Researcher: The target is an HNH domain-containing protein: MPFTETHAAKQLRKQTRREYREQNLPCWLCAQPIDYLAPPNTPNALDIDHAISTKQRPDLELDPTNFRPAHVSCNRARKDNPPHPPLGQNSRRW

The starting nanobody, numbered sequentially, is: QVQLQESGGGLVQAGGSLRLSCAASGNISSLYFSGWYRQAPGKEREFVAGIVGDNINYADSVKGRFTISRDNAKNTVYLQMNSLKPEDTAVYYCAAVDFLLARLYWGQGTQVTVSS

This is the structural model for those sequences.
Amino acid sequence: MPFTETHAAKQLRKQTRREYREQNLPCWLCAQPIDYLAPPNTPNALDIDHAISTKQRPDLELDPTNFRPAHVSCNRARKDNPPHPPLGQNSRRW
Amino acid sequence: QVQLQESGGGLVQAGGSLRLSCAASGNISSLYFSGWYRQAPGKEREFVAGIVGDNINYADSVKGRFTISRDNAKNTVYLQMNSLKPEDTAVYYCAAVDFLLARLYWGQGTQVTVSS
């Protein structure tokens, strides 16, 4: 029996997309704008990403604090190269 | 909350340079994105430059002419604008993002006017 999506999980993604669109958040991987009106699964469209991969922390797959806005194209390119945190910078700074 | 204060705008002749600054204050420890956008009269606000972690990106129209940088000790982001053209005339806005809170913060904007 497939158990891949619940009503709650679908509602969470819908709400997250709405929040990102309302704030016009940029891609967290490349800093460039996301086209929130683009057709789904096109390169400049939103793809909701995970800050910590589901391979590393499957328990965080549906945790909204682990969600990030990304381009479809950027997310596809990243799957082999996770984001590198800024080394040598103070974590208390922007 | 987060407050962003731009400075450094003004009037400059084509080919000239300006340096914009954006100082951040408030609850800034969770900010991850810093960037610059601009809006010319009658146009939509457009991305100019941004920093996310160690990644820096520029709009194609400014690559090679503009440089974004960040001074973490001063909580300030800079935009060095060289070889300015009349089409760079716009209000420039500093932006910052808290991806955890899904919040985008804006400064008030600073006018840059490039004359021929």
């Amino acid at each position: 029996m497939p158990f891949t999506e619940t009503h709650a999980a679908k509602q969470l993604r819908k709400q997250t997309r709405r929040e990102y669109r309302e704030q016009n958040l940029p891609c967290w991987l490349c800093a460039q704008p996301i086209d929130y009106l683009a057709p789904p699964n096109t390169p400049n469209a939103l793809d909701i990403d995970h800050a910590i991969s589901t391979k590393q922390r499957p328990d965080l797959e549906l945790d909204p604090t682990n969600f990030r806005p990304a381009h479809v194209s950027c997310n596809r390119a990243r799957k082999d190269n996770p984001p590198h945190p800024p080394l040598g910078q103070n974590s208390r700074r922007w | 909350q987060v407050q962003l204060q731009e400075s450094g705008g003004g009037l400059v002749q084509a080919g000239g340079s300006l340096r914009l600054s954006c100082a951040a204050s408030g609850n800034i420890s969770s900010l991850y994105f810093s960037g610059w956008y601009r809006q010319a009269p009658g146009k939509e606000r457009e991305f100019v430059a941004g920093i996310v972690g160690d990644n820096i990106n520029y709009a194609d129209s400014v690559k090679g002419r503009f440089t974004i940088s960040r001074d973490n000790a001063k909580n300030t982001v800079y935009l060095q604008m060289n070889s300015l053209k009349p089409e760079d005339t716009a209000v420039y806005y500093c932006a910052a993002v808290d991806f955890l809170l899904a919040r985008l913060y804006w400064g008030q904007g600073t006018q840059v006017t490039v004359s021929s």

Modeller: All structures and binding effects here are computed, not measured in a laboratory.

Researcher: The first mutant is D54->Y + V97->N. D54 in CDR2 grazes target H84 through L87, and V97 in CDR3 packs against target P26.

Modeller: It is a far poorer predicted binder, with no reliable pose. Polar asparagine may suit the proline ring badly, but the tyrosine could also be responsible.

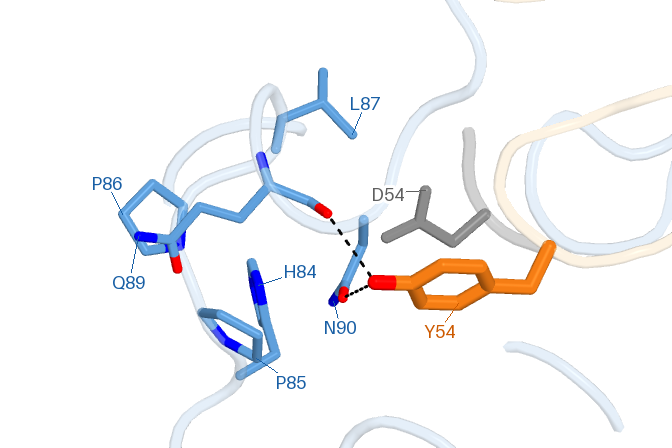
D54->Y near target H84 through L87, with the old side chain gray, the new one orange and target residues blue. These views use one predicted model apiece and draw its polar contacts as dashes; the discussion ignores those that don't recur across predictions.

Researcher: What about G50->S + A102->G? G50 in CDR2 brushes target A31, and A102 in CDR3 rests on target Y20.

Modeller: The pair is expected to reduce affinity sharply, and the pose is uncertain. Serine may crowd the interface, while glycine removes a methyl contact and could loosen the loop.

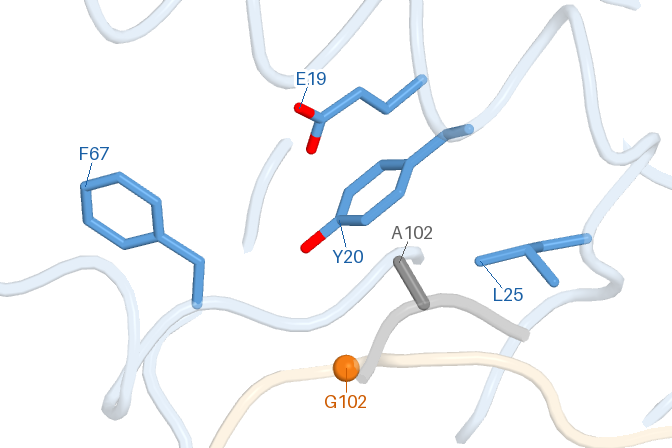
A102->G beside target E19, Y20 and L25.

Researcher: And I28->F + F99->K? I28 in CDR1 has no consistent contact, while F99 in CDR3 lies against target P26, W28, R68 and P69.

Modeller: This is a much poorer predicted binder, without a dependable pose. I suspect the lysine, which replaces a well-packed ring with positive charge near target R68.

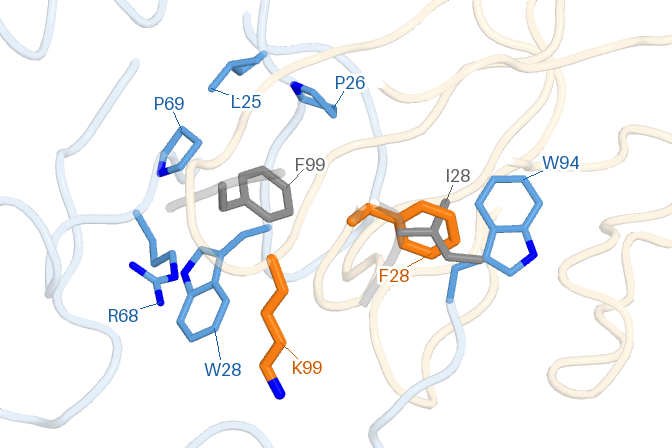
I28->F + F99->K, overlaid on the baseline pose, with target P26, W28, R68 and P69.

Researcher: Next is G53->D + R103->K. G53 in CDR2 skims target P86, and R103 in CDR3 skims target Q23 and L25.

Modeller: The mutant is a far better predicted binder and becomes the baseline. The pose shifts, D53 makes no steady contact, K103 remains peripheral, and binder L104 stops packing on target Q23. These contacts don't explain the gain, though replacing glycine might stiffen CDR2.

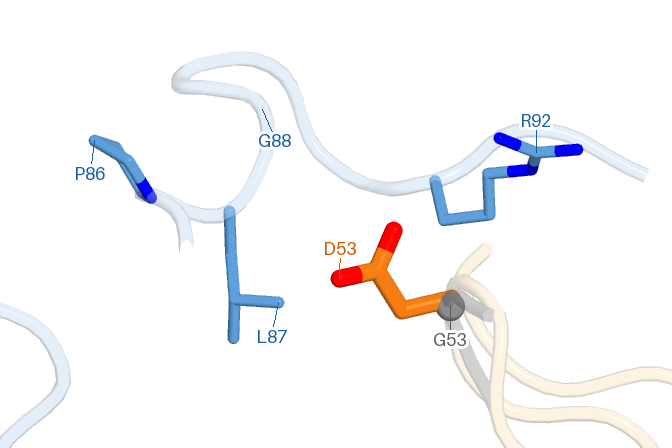
G53->D near target P86, L87 and R92.

Researcher: How does V52->L + D53->T fare? V52 in CDR2 sits against target W28 and A31, while D53 has no regular partner.

Modeller: It is expected to reduce affinity greatly, and no convincing pose emerges. Leucine may be too long for valine's place, or losing the aspartate may matter.

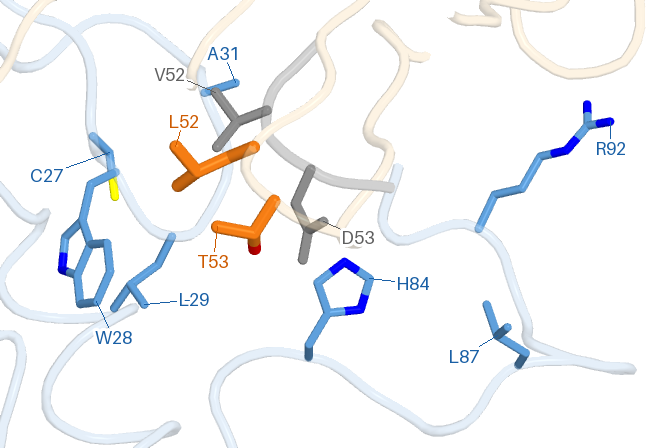
V52->L + D53->T near target W28, A31 and H84.

Researcher: Take Y32->N + N55->I. Y32 in CDR1 packs against target W28, and N55 in CDR2 hydrogen-bonds to the backbone of target L29.

Modeller: That is a poorer predicted binder. In a shifted pose, N32 loses the tryptophan, I55 leans on target H84, and binder N57 lets go of target Q32. Isoleucine's side chain cannot hydrogen-bond, so the new packing probably repays only part of the loss.

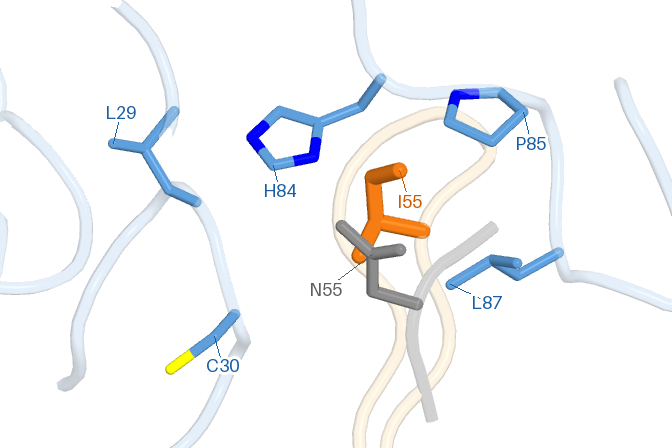
N55->I near target L29, C30 and H84.

Researcher: What of D53->N + A102->G? D53 has no lasting contact, and A102 meets target Y20.

Modeller: Together they are expected to reduce affinity substantially, leaving the pose unresolved. Both mutants with G102 behave this way, which suggests the alanine matters, though neither isolates it.

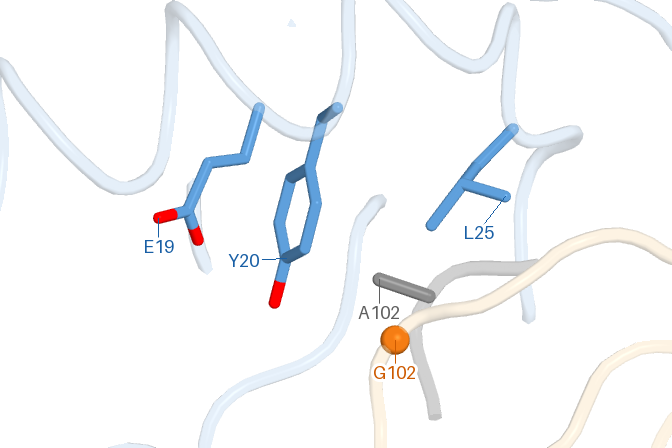
A102->G with target E19, Y20 and L25.

Researcher: And L31->I + V52->L? L31 in CDR1 lightly touches target R93 and W94, and V52 contacts target W28 and A31.

Modeller: It is a far poorer predicted binder, with no trustworthy pose. L52 has now fared badly with different partners, hinting at limited room there.

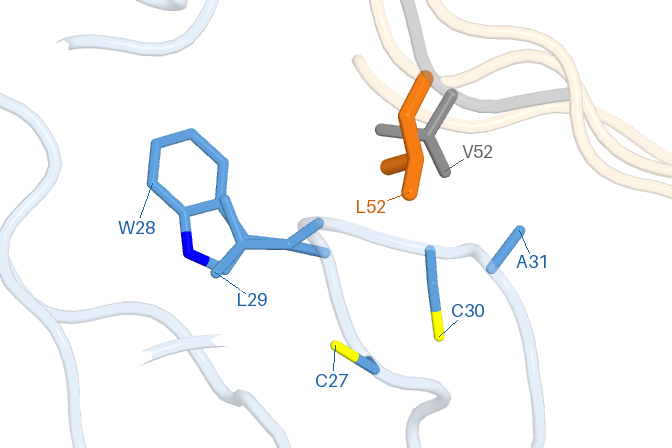
V52->L beside target W28, L29 and A31.

Researcher: Consider D53->G + A102->L, with D53 lacking a steady partner and A102 against target Y20.

Modeller: The mutant is expected to reduce affinity considerably. L102 reaches target E19, Y20 and L25, G53 brushes target S91, and other contacts appear. However, binder N57 loses target Q32, and binder L104 loses its backbone hydrogen bond to target Q23. Leucine may wedge CDR3 away, or restoring glycine may undo the earlier gain.

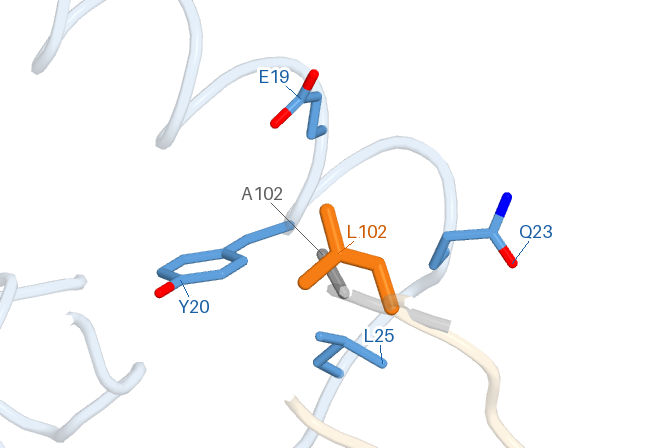
A102->L among target E19, Y20, Q23 and L25.

Researcher: What happens with Y32->G + D53->L? Y32 lies on target W28, where D53 holds nothing consistently.

Modeller: This is a poorer predicted binder. The pose moves, G32 makes no steady contact, and L53 takes over packing on target W28. Leucine may be an incomplete substitute for the aromatic ring.

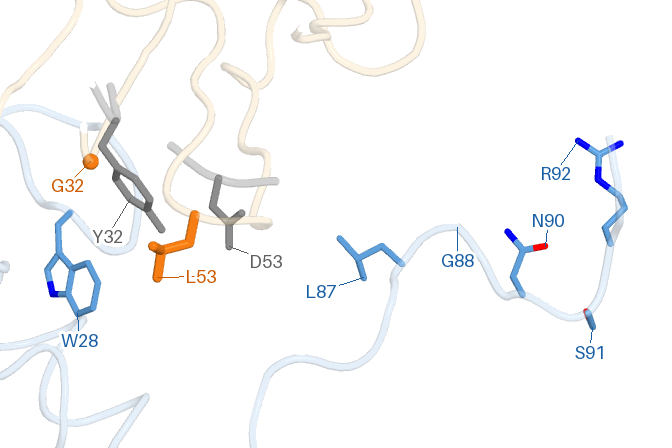
Y32->G + D53->L near target W28 and R92.

Researcher: Now V52->M + N57->H. V52 packs on target W28 and A31. N57 in CDR2 hydrogen-bonds to the backbone of target C30, and both bonds to and packs against target Q32.

Modeller: It is a much poorer predicted binder. M52 keeps valine's partners in a shifted pose, while H57 bonds to the backbone of target L29 and C30 but loses target Q32. The larger side chains may displace CDR2 from its fit.

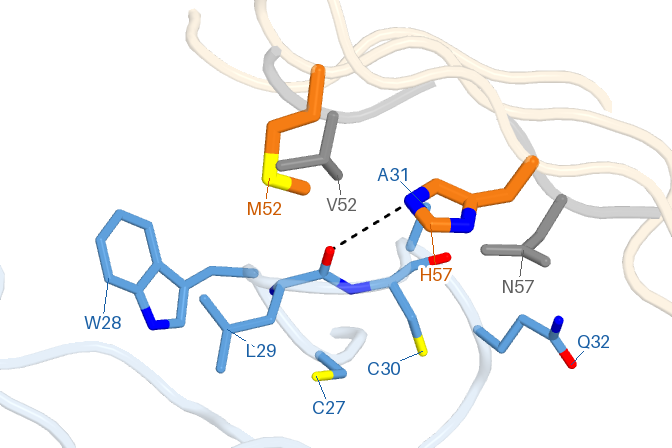
V52->M + N57->H along target W28 through Q32.

Researcher: And D54->L + V97->T? D54 now has no regular contact, and V97 rests on target L25 and P26.

Modeller: They are expected to reduce affinity sharply, and the pose is unreliable. Threonine keeps valine's shape but brings a hydroxyl to a nonpolar patch. Yet both polar replacements at 97 came with losing D54, so the cause is ambiguous.

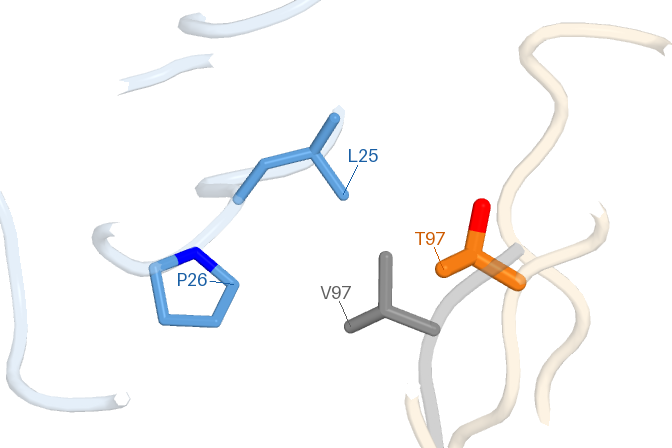
V97->T beside target L25 and P26.

Researcher: What about A95->W + L104->W, both in CDR3? A95 grazes target W94. L104 packs on target L25 and bonds through its backbone to target Q23.

Modeller: The result is a far poorer predicted binder. W95 reaches target A31, and W104 covers target L25 and P26 and bonds to the backbone of target Q23. But the pose shifts, separating binder Y32 from target W28 and binder A102 from target Y20. The added bulk probably forces that rearrangement.

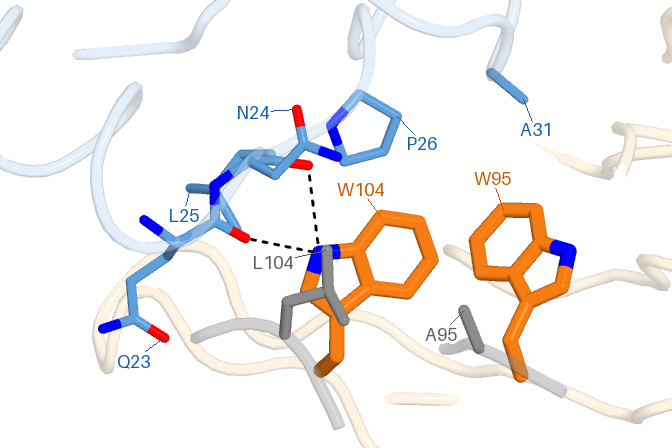
A95->W + L104->W near target Q23, L25, P26 and A31.

Researcher: Next comes D53->N + A95->E. D53 has no stable contact, and A95 only just reaches target W94.

Modeller: This is expected to reduce affinity greatly. Both new residues make only glancing contacts in an altered pose. Binder Y32 loses target W28, and binder F33 loses target P26 and A31. Glutamate near nonpolar target P26 may be disruptive, although the mutant also gives up D53.

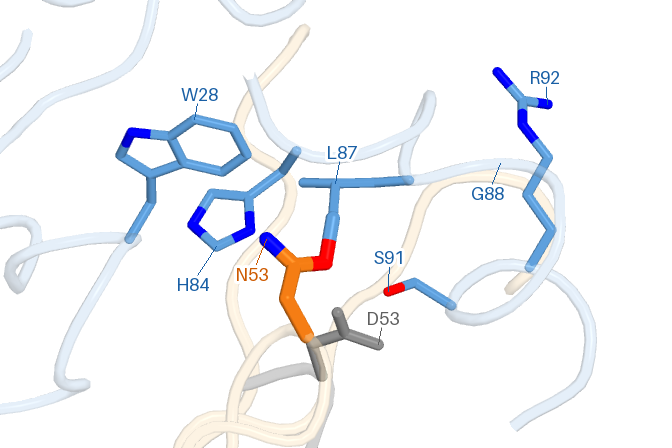
D53->N near target W28, H84 and L87.

Researcher: And S30->T + F33->L, both in CDR1? S30 has no steady partner, and F33 packs against target P26 and A31.

Modeller: The pair is expected to enhance affinity, and this becomes the baseline. L33 keeps both partners, and T30 brushes target S91. Binder L31 now packs on target W94, binder S34 hydrogen-bonds to it, and binder V52 gains target L29. The smaller leucine may let the surfaces settle together, but threonine could contribute too.

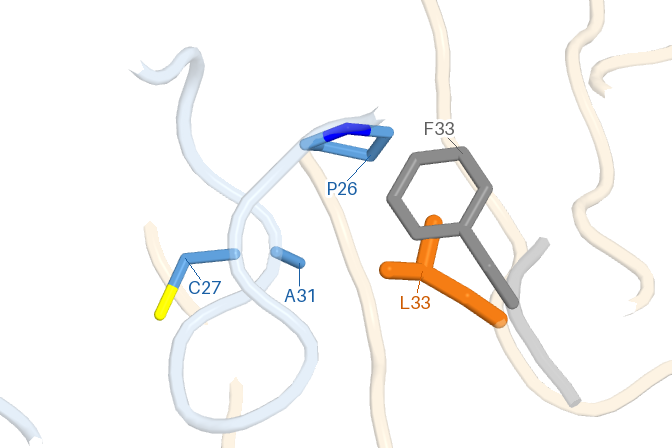
F33->L beside target P26, C27 and A31.

Researcher: How about N55->R + V97->A? N55 bonds to the backbone of target L29, and V97 touches target P26.

Modeller: It is a poorer predicted binder. R55 bonds to the backbone of target W28 and L29 and packs on the latter, while A97 loses its contact. Either the lost packing or the cost of ordering a long, charged side chain could outweigh the added bond.

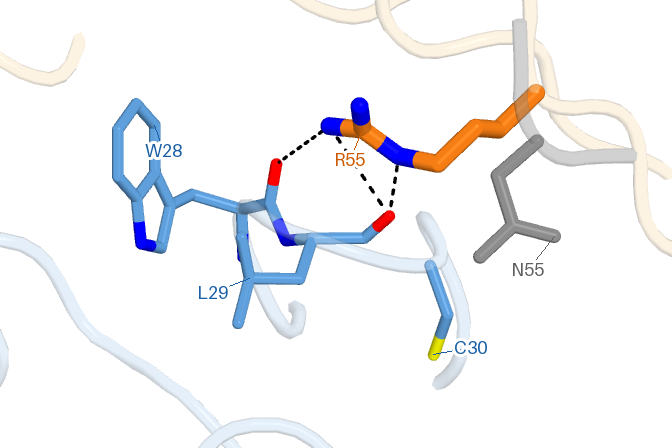
N55->R beside target W28, L29 and C30.

Researcher: Then S29->D + V97->A? S29 in CDR1 skims target S91 and R92, and V97 sits on target P26.

Modeller: Predicted affinity is essentially unchanged, so the baseline stays. D29 skims target N90 and R93. A97 again loses its contact and binder S34 loses its bond to target W94, but binder F99 and L104 gain target L25 and P26, respectively. Alanine thus seems tolerable, pointing to R55 in the previous mutant unless D29 compensates here.

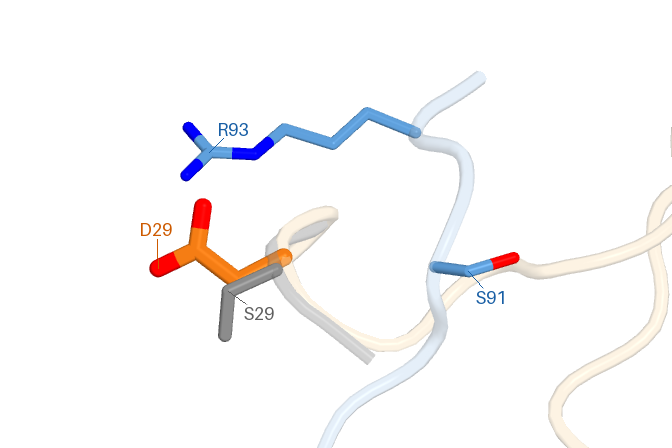
S29->D near target S91 and R93.

Researcher: What of V97->I + L100->N? V97 contacts target P26, and L100 in CDR3 contacts target T65.

Modeller: That is a much poorer predicted binder. I97 adds target L25 and N100 still meets target T65, but binder N55 loses its bond to target L29 and binder V52 leaves target C30. Extra bulk at 97 may unseat CDR2, or asparagine may pack less favorably than leucine.

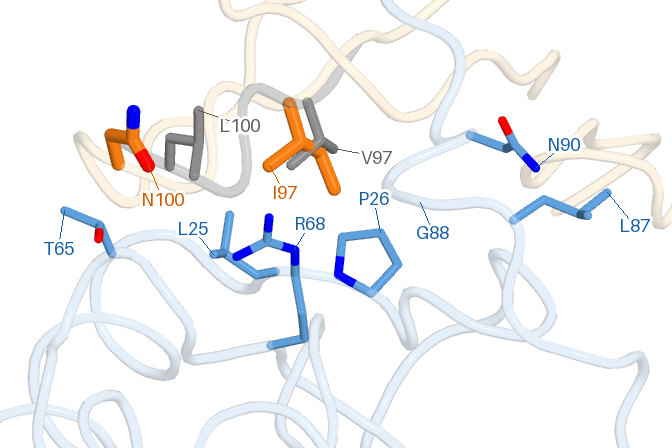
V97->I + L100->N with target L25, P26 and T65.

Researcher: And G50->K + F99->R? G50 lies just within reach of target A31, and F99 packs against target W28, R68 and P69.

Modeller: They are expected to reduce affinity sharply, with no credible pose. As with lysine at 99, positive charge near target R68 is a plausible cause, and K50 may also lack room.

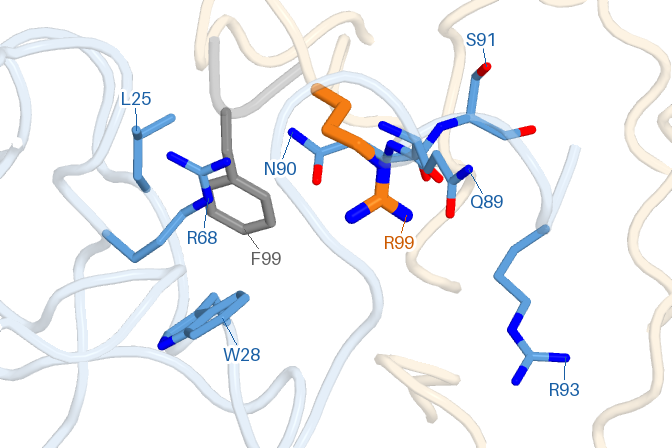
F99->R, overlaid on the baseline pose, near target L25, W28 and R68.

Researcher: Which design comes out best overall?

Modeller: The one carrying S30->T + F33->L + G53->D + R103->K, a far better predicted binder than the start, with a confidently modelled interface: QVQLQESGGGLVQAGGSLRLSCAASGNISTLYLSGWYRQAPGKEREFVAGIVDDNINYADSVKGRFTISRDNAKNTVYLQMNSLKPEDTAVYYCAAVDFLLAKLYWGQGTQVTVSS

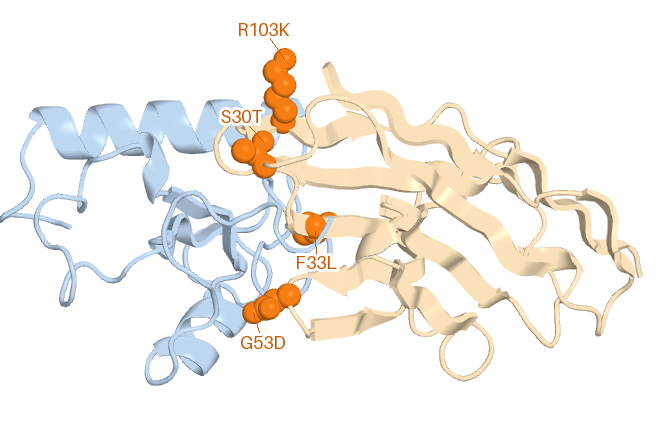
The final complex, with the target pale blue, the binder pale orange and the changed side chains as orange spheres.

Researcher: So what does this target want from a binder?

Modeller: The predictions favor close, mostly nonpolar packing around the target loop from P26 to P33. On the binder, that means aromatics at 32 and 99 against target W28, leucine at 33, compact valine at 52, and framework F47. Binder N55 and N57 supply hydrogen bonds to the loop's backbone, with N57 also holding target Q32.

Around that core, they favor binder L100 on target T65, A102 on target Y20, the L104 backbone bond to target Q23, and L31 and S34 against target W94. Position 97 appears to suit a small nonpolar residue. D53 and K103 are worth keeping together, though their role is unexplained.

The predictions disfavor positive charge at binder 99, polar groups at 97, larger residues at 50, 52 and 95, and either glycine or leucine at 102. All mutations came in pairs, so these preferences are inferences, but extra contacts repeatedly fail to help when existing packing or hydrogen bonds are lost.